The nanobody covers an acidic face of the transcription elongation factor GreA from Desulfotalea psychrophila. This surface consists mostly of β-strands and adjoining loops, with a few hydrophobic side chains set among glutamates and aspartates.

Target sequence: MIDRIPMSVRGNKKLKEELLRLTRVERLDVVKAIEVAREHGDLKENAEYHAAKERQGMIEARIMDLKDKLGRAEVIDCLQVSCKRVVFGTVVVLLDLDTDEEVTYQLLGPEESEVKAGSISVLSPIGRSMLSKEEGDEVVTKTPGGTREFEVVEIKTGDFA

Starting nanobody: EVQLLESGGGEVQPGGSLRLSCAASGFKHSSGEMSWYRQAPGKQREWVSVIRHRDRTEYAESVKGRFTISRDNAKNTLYLQMSSLRAEDTAVYYCVRIRIRIYVGLRTEEDYWGQGTLVTVKP

In silico complex, binder last:
């Protein structure tokens, strides 16, 4: 069974662009940096060479990781999702029942979500607890800091570019 | 559009009672925080009472025990039951909804105020 990774069209494009940058630019640059470091002739404590080799390892690891995630991607067009209930890609306005603050999140994939940018992973505890909820429904999620309770105020189509 | 319309003000003798109403419209939900404020002539506006989610209530000390805030979510209406009225309760009373929204790390407040209803407690 292949574990699929949900991902927006925008998120998929960003990961593909990162993969191209790593393979077409950064991988080549680090090879050149290694060659330059070797040509110095003095390899005693060659920090330049050691740093370049470590960067090469990080680049190759990231390339492998991106290829795996892109190969497992389930790409979802957030502009096509229904807003009758909370699903991947929807923008959800939640009322925090303890603070009376309204918090807005878009549900996105784990590889693209960023809480400070207004998105949460559909696979996170709060993301999972929101799935299938409708406006007016209560969302209850358990966190290490305790139980958090919300009410779904509004569900909107994810029309973020 | 969010609209708040107060009613129920008028003249009353000391010790009397009044019930203020605030009809709310244009909100997506009825469970958010709503408040009453008042402003006596020549004075600063002051908080009177708040009702929050699950009908948790708080009152200013000056009205505690005499005023009761409540709401009817089916009618989208906020109430303030005032009893044992005193001359210092004379003021324009405002229905207020404050929405605190957090989006992309930005915290904003949107204040919605009614036009107010005058309560006069005769000297």
């Amino acid at each position: 069974m292949i574990d699929r990774i949900p991902m927006s069209v925008r998120g998929n494009k960003k990961l593909k662009e990162e993969l191209l940058r790593l393979t077409r630019v950064e991988r080549l640059d680090v090879v050149k940096a290694i060659e330059v470091a070797r040509e110095h002739g003095d390899l005693k404590e060659n920090a330049e060479y050691h740093a370049a080799k470590e960067r090469q390892g990080m680049i190759e690891a990231r390339i492998m990781d991106l290829k795996d995630k892109l190969g497992r991607a389930e790409v979802i067009d957030c502009l096509q999702v229904s807003c009758k209930r909370v699903v991947f890609g929807t923008v959800v306005v939640l009322l925090d029942l303890d603070t009376d603050e309204e918090v807005t999140y878009q549900l996105l994939g784990p590889e693209e979500s960023e809480v400070k940018a207004g998105s949460i992973s559909v696979l996170s505890p709060i993301g999972r607890s929101m799935l299938s909820k409708e406006e007016g429904d209560e969302v209850v999620t358990k966190t290490p800091g305790g139980t958090r309770e919300f009410e779904v105020v509004e569900i909107k189509t994810g029309d973020f570019a | 559009e969010v609209q708040l319309l107060e009613s129920g003000g008028g003249e009353v003798q000391p010790g009397g009672s009044l019930r203020l109403s605030c009809a709310a419209s244009g909100f997506k939900h009825s469970s958010g925080e709503m408040s009453w404020y008042r402003q006596a002539p020549g004075k600063q506006r002051e908080w009177v009472s708040v009702i929050r989610h699950r009908d948790r209530t708080e009152y200013a000390e000056s009205v505690k025990g005499r005023f009761t805030i409540s709401r009817d979510n089916a009618k989208n209406t906020l109430y303030l039951q005032m009893s044992s009225l005193r001359a210092e309760d004379t003021a324009v009373y405002y229905c207020v909804r404050i929405r605190i929204r957090i989006y992309v790390g930005l915290r904003t407040e949107e204040d919605y105020w009614g036009q107010g209803t005058l309560v006069t407690v005769k000297p």

All structures here are computer models, and the effects on binding are predicted from them rather than measured. Numbering is sequential along each chain, not an antibody scheme. Substitutions are always in the nanobody, and each mutant is compared with the working design, the best so far.

## Mutant 1

Glu33Tyr + Arg52His + Arg101Asn is predicted to bind far worse, so the start remains the working design. Originally, Glu33 in CDR1 sits near the like-charged target Asp100, while Arg52 in CDR2 and Arg101 in CDR3 graze target Asp100 and Glu102, respectively. The mutant cannot be placed reliably, so contacts offer no explanation, though losing arginines beside an acidic surface may be costly.

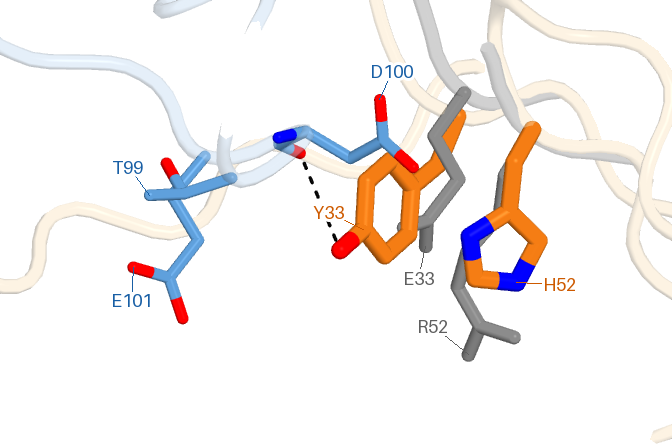
Glu33Tyr and Arg52His near target Thr99, Asp100 and Glu101, with the old binder laid onto the new pose, old side chains gray, new ones orange and target residues blue. Dashes in these pictures mark polar contacts in a single prediction; the discussion ignores those that don't recur across predictions.

## Mutant 2

Arg99Tyr, in CDR3, gives a slightly poorer predicted binder and is dropped. Tyrosine rests against target Glu102 where arginine formed a salt bridge, and binder Lys28 loses its bridge to target Glu154. New contacts elsewhere, including CDR3 packing against target Phe160, may soften the loss.

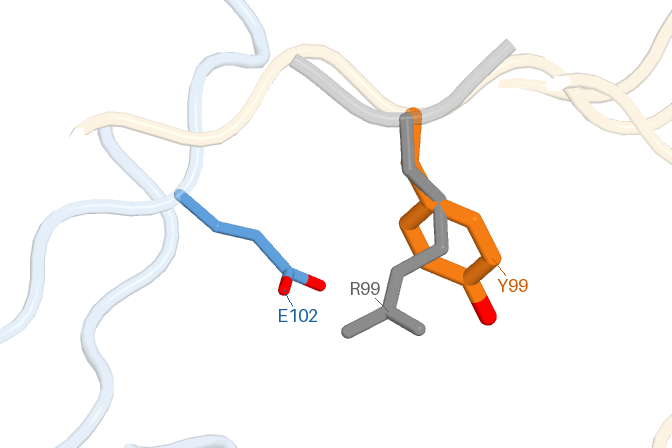
Arg99Tyr beside target Glu102.

## Mutant 3

Gly32Tyr + Glu33Arg + Ile102Lys leaves predicted binding about the same and is not kept. Tyr32 hydrogen-bonds to target Glu102, and Arg33 pairs with target Asp100. Lys102 gains a salt bridge to target Glu101 but gives up isoleucine's packing against target Val103 and its backbone hydrogen bond to target Thr104. Better charge matching may be offset by poorer strand pairing.

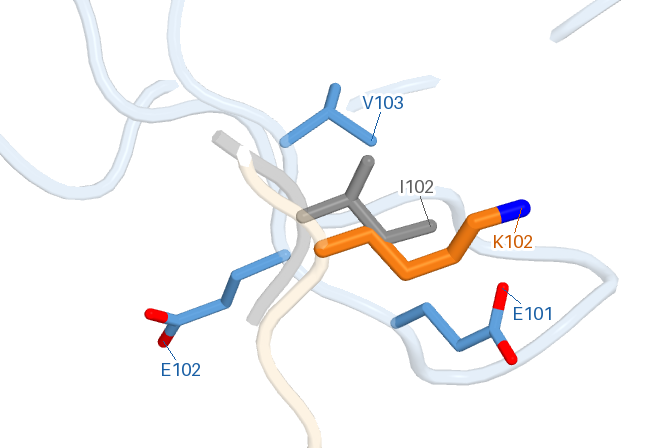
Ile102Lys with target Glu101, Glu102 and Val103.

## Mutant 4

Lys28Asn + Arg54Lys + Arg101His is predicted to bind worse and is set aside. In the working design, Lys28 pairs with target Glu154, and Arg54 with target Glu138 and Glu149. Disturbing these salt bridges is a plausible cause, but the mutant's placement is too uncertain to tell.

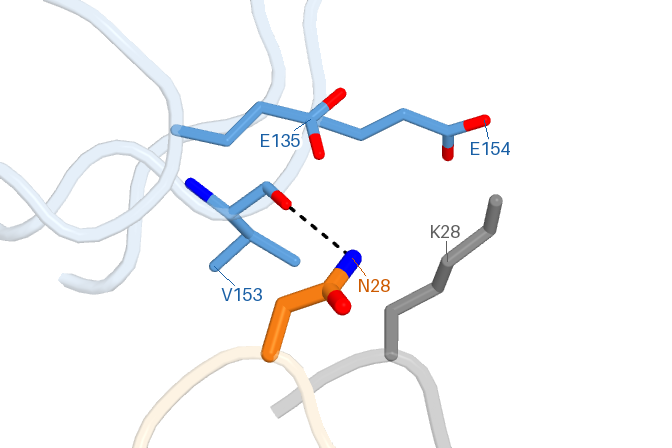
Lys28Asn near target Glu135, Val153 and Glu154.

## Mutant 5

Glu33Leu is a better predicted binder and becomes the working design. Leucine only brushes target Asp100, so the gain probably comes from removing repulsion between neighboring carboxylates. Mutants 1 and 3 also remove this charge, but their other substitutions may mask the benefit.

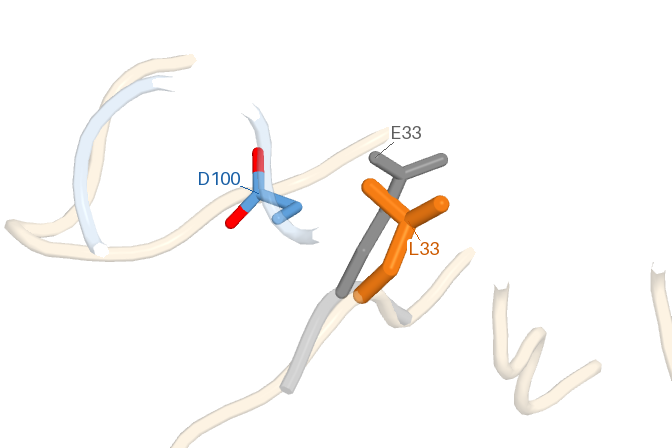
Glu33Leu beside target Asp100.

## Mutant 6

His53Val + Tyr103Thr + Val104Ala is predicted to bind better, and all three carry forward. Where histidine lay against target Leu97, Val53 reaches target Leu95, Leu97 and Asp100, and its backbone hydrogen-bonds to that aspartate. The smaller CDR3 residues touch less: Thr103 keeps only target Phe160, and Ala104 only target Ala117. Valine seems well suited to the leucine patch, but its contribution is not isolated.

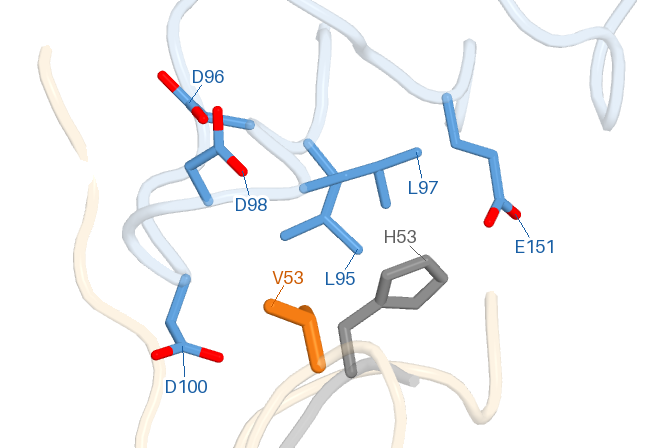
His53Val among target Leu95, Leu97 and Asp100.

## Mutant 7

With Ser31Gly + Arg99Phe + Thr103Tyr, the nanobody is predicted to bind slightly better, making this the working design. Position 31 loses its hydrogen bond to target Glu151, which binder His29 now engages in place of target Glu102. Phe99 gives up the salt bridge to that same Glu102. The restored Tyr103 lies against target Thr104 and Gly118, and binder Arg56 pairs with target Asp98. Together, the gains apparently just outweigh the losses.

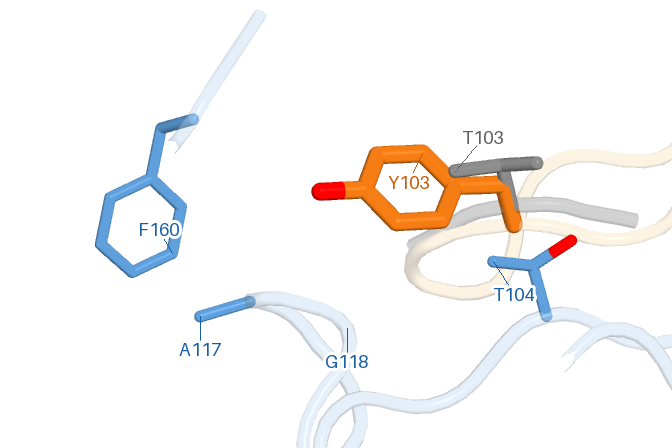
Thr103Tyr with target Thr104, Ala117, Gly118 and Phe160.

## Mutant 8

Ile100Lys makes little difference to predicted binding, and isoleucine stays. Both residues lean on target Glu101 and pair through the backbone with target Glu102. Lysine finds no salt bridge, suggesting that this CDR3 position depends more on its main chain than on charge.

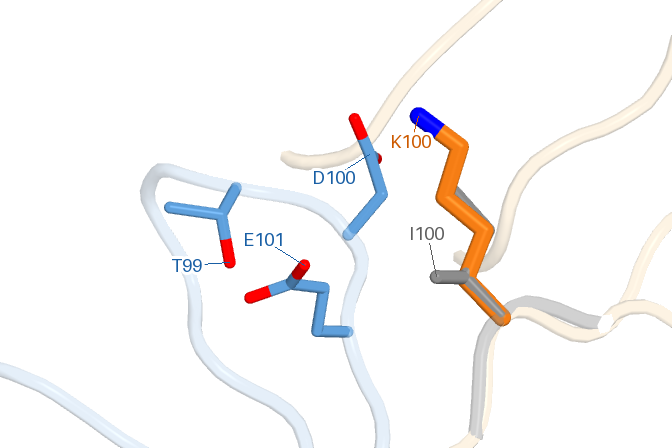
Ile100Lys beside target Thr99, Asp100 and Glu101.

## Mutant 9

His29Arg + Arg56Asn + Ile102Met is predicted to bind about equally well and is not adopted. Arg29 forms a salt bridge with target Glu151, and Met102 preserves isoleucine's packing and strand pairing. Asn56 lets go of the target loop at Leu97 and Asp98, but binder Arg54 takes hold there, perhaps compensating.

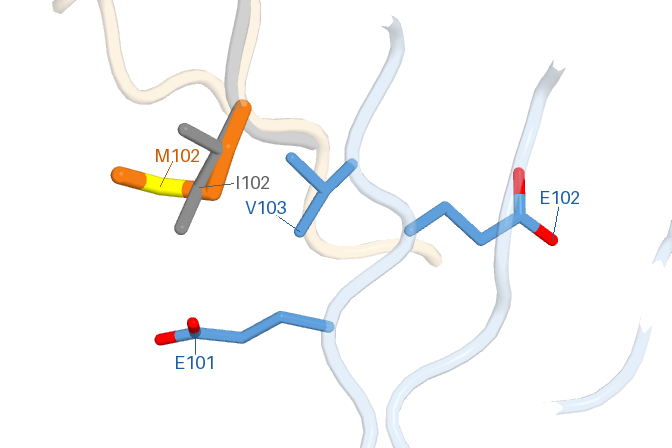
Ile102Met against target Glu101, Glu102 and Val103.

## Mutant 10

Predicted binding is essentially unchanged by Asp55Gly + Leu106Ile + Asp111Glu, so the working design stands. None of these positions holds a stable contact with GreA before or after, which probably explains the indifference.

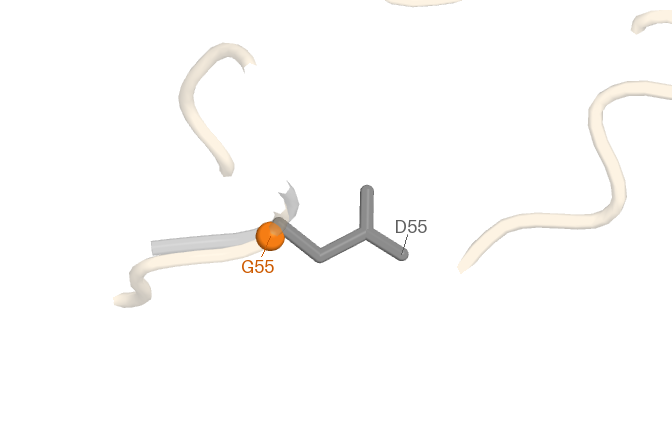
Asp55Gly, with no target residue close enough to draw.

## Mutant 11

Leu33His + Tyr103Ser + Ala104Trp is a comparable predicted binder and goes no further. His33 touches target Asp100 as leucine does, and Ser103 replaces aromatic packing with a hydrogen bond to target Thr104. Trp104 spreads over target Val91, Thr104, Gln106, Gly118 and Phe160. That broader footprint brings no net gain, possibly because tyrosine's packing and the salt bridge from binder Arg97 to target Glu102 are lost.

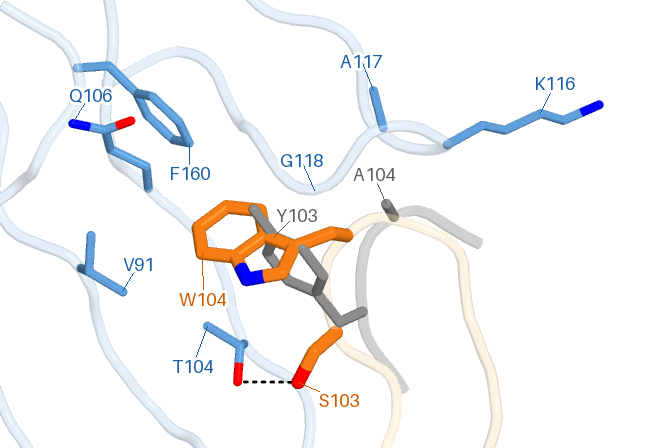
Ala104Trp and Tyr103Ser near target Val91, Thr104, Gln106, Gly118 and Phe160.

## Mutant 12

Leu33Lys + Val53His + Ala104Leu comes out level in predicted binding and is not retained. Lys33 touches target Asp100 without forming a salt bridge. His53 keeps target Leu97 but exchanges valine's other contacts for a hydrogen bond to target Glu138, while position 104 shifts from target Ala117 to Phe160. These look like even trades overall.

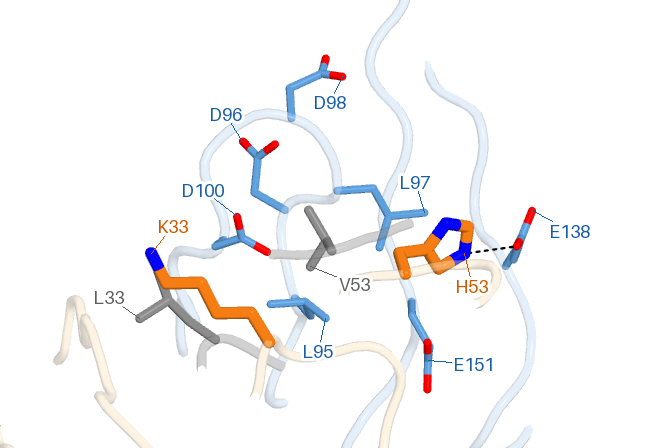
Val53His and Leu33Lys with target Leu95, Leu97, Asp100 and Glu138.

## Mutant 13

Val53Asn + Phe99Lys + Arg107Leu is a far poorer predicted binder and is discarded. Leu107 cannot maintain arginine's salt bridge to target Glu101, and Lys99 hardly reaches target Glu102. Asn53 hydrogen-bonds to target Asp100 but puts a polar amide against target Leu95 and Leu97. Either the lost bridge or that mismatch could be responsible.

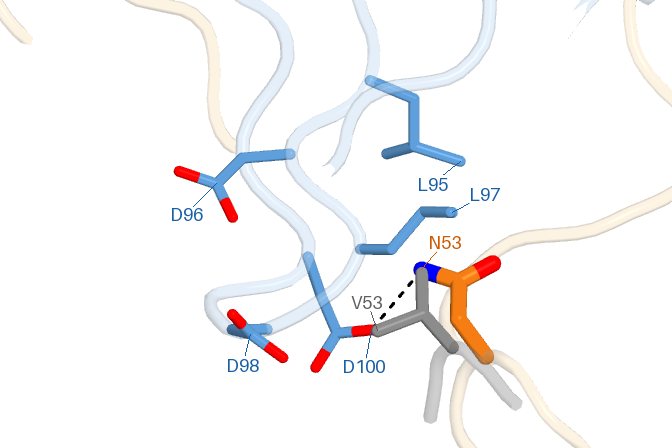
Val53Asn among target Leu95, Leu97 and Asp100.

## Mutant 14

Val53Ile is predicted to bind much like the working design, so valine remains. Isoleucine makes the same contacts with target Leu95, Leu97 and Asp100, while binder Arg56 replaces Arg52 as that aspartate's salt-bridge partner. The patch seems to accept the extra carbon without rewarding it.

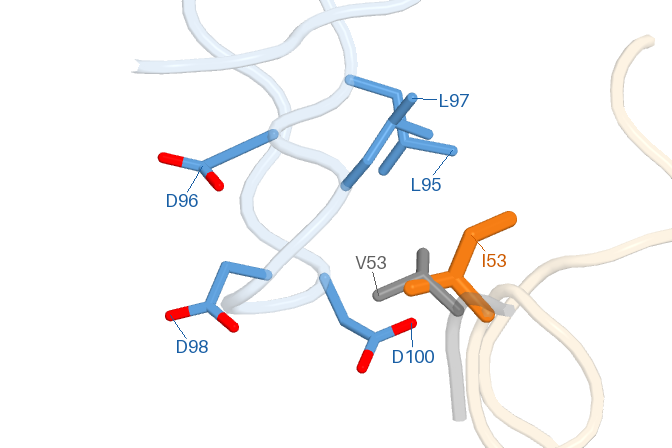
Val53Ile against target Leu95, Leu97 and Asp100.

## Mutant 15

His29Tyr + Phe99Asn + Tyr103Thr is predicted to bind worse and is left behind. Tyr29 hydrogen-bonds to target Glu102 instead of Glu151, Asn99 makes no lasting contact, and Thr103 only skims target Thr104. Binder Lys28 and Arg97 also lose their salt bridges. Since Thr103 was part of the improvement in mutant 6, these wider shifts may matter more than the threonine itself.

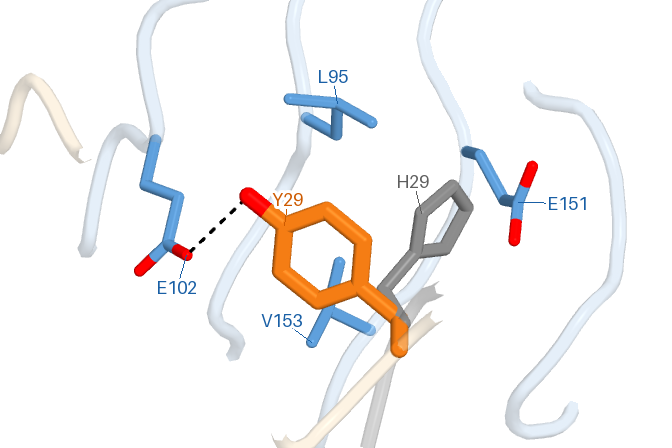
His29Tyr with target Leu95, Glu102, Glu151 and Val153.

## Mutant 16

Leu33Pro + Val53His + Phe99Arg has no clear effect on predicted binding and is not carried forward. Pro33 still touches target Asp100, and Arg99 recovers its salt bridge to target Glu102. His53 hydrogen-bonds to target Glu138 and Glu151 but leaves target Leu95, as does binder His29. The polar gains may simply balance the lost contacts.

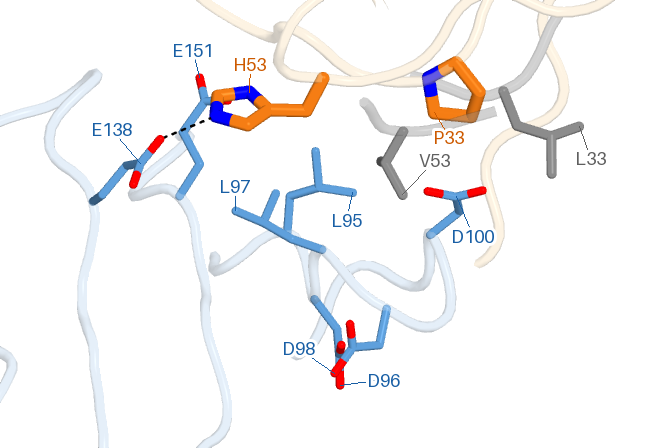
Val53His and Leu33Pro near target Leu97, Asp100, Glu138 and Glu151.

## The final design

The best design overall is mutant 7, which differs from the start by Ser31Gly + Glu33Leu + His53Val + Arg99Phe + Val104Ala. It is predicted to bind far better than the start, although confidence in its modelled interface is moderate.

Final nanobody: EVQLLESGGGEVQPGGSLRLSCAASGFKHSGGLMSWYRQAPGKQREWVSVIRVRDRTEYAESVKGRFTISRDNAKNTLYLQMSSLRAEDTAVYYCVRIFIRIYAGLRTEEDYWGQGTLVTVKP

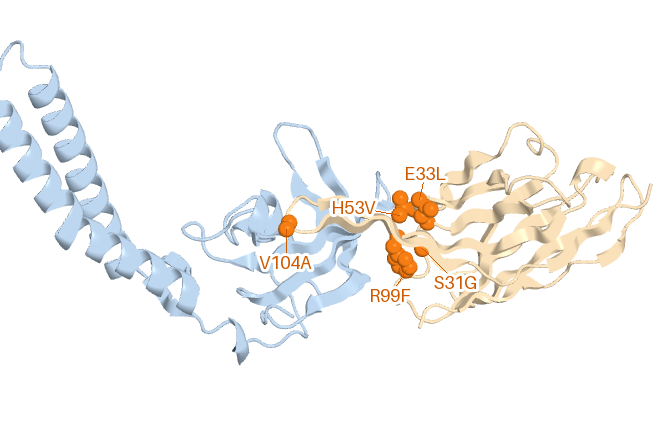
The final complex, with GreA pale blue, the nanobody pale orange and side chains that differ from the start as orange spheres.

## What this surface wants

The predictions favor a CDR3 that pairs as a strand with GreA, with binder positions 100 and 102 bonded to the backbone at target Glu102 and Thr104. Position 100 accepts isoleucine or lysine, while isoleucine or methionine at 102 preserves packing against target Val103. Positions 103 and 104 tolerate varied side chains, with no evident reward for bulk at 104.

They also favor valine or isoleucine at binder position 53, over target Leu95 and Leu97, although histidine is tolerated in combination. Nearby, binder position 29 engages target Glu151 and Val153 as either histidine or arginine. Around these contacts, binder Lys28, Arg52, Arg54, Arg56, Arg97, Arg101 and Arg107 meet the target's carboxylates.

The clearest thing to avoid is an acidic residue at binder position 33, opposite target Asp100. Combinations that remove Lys28, Arg52, Arg101 or Arg107 are also predicted to bind worse, though no single loss is isolated. Extra positive charge brings no automatic gain, so the predictions favor keeping these basic residues over adding new ones.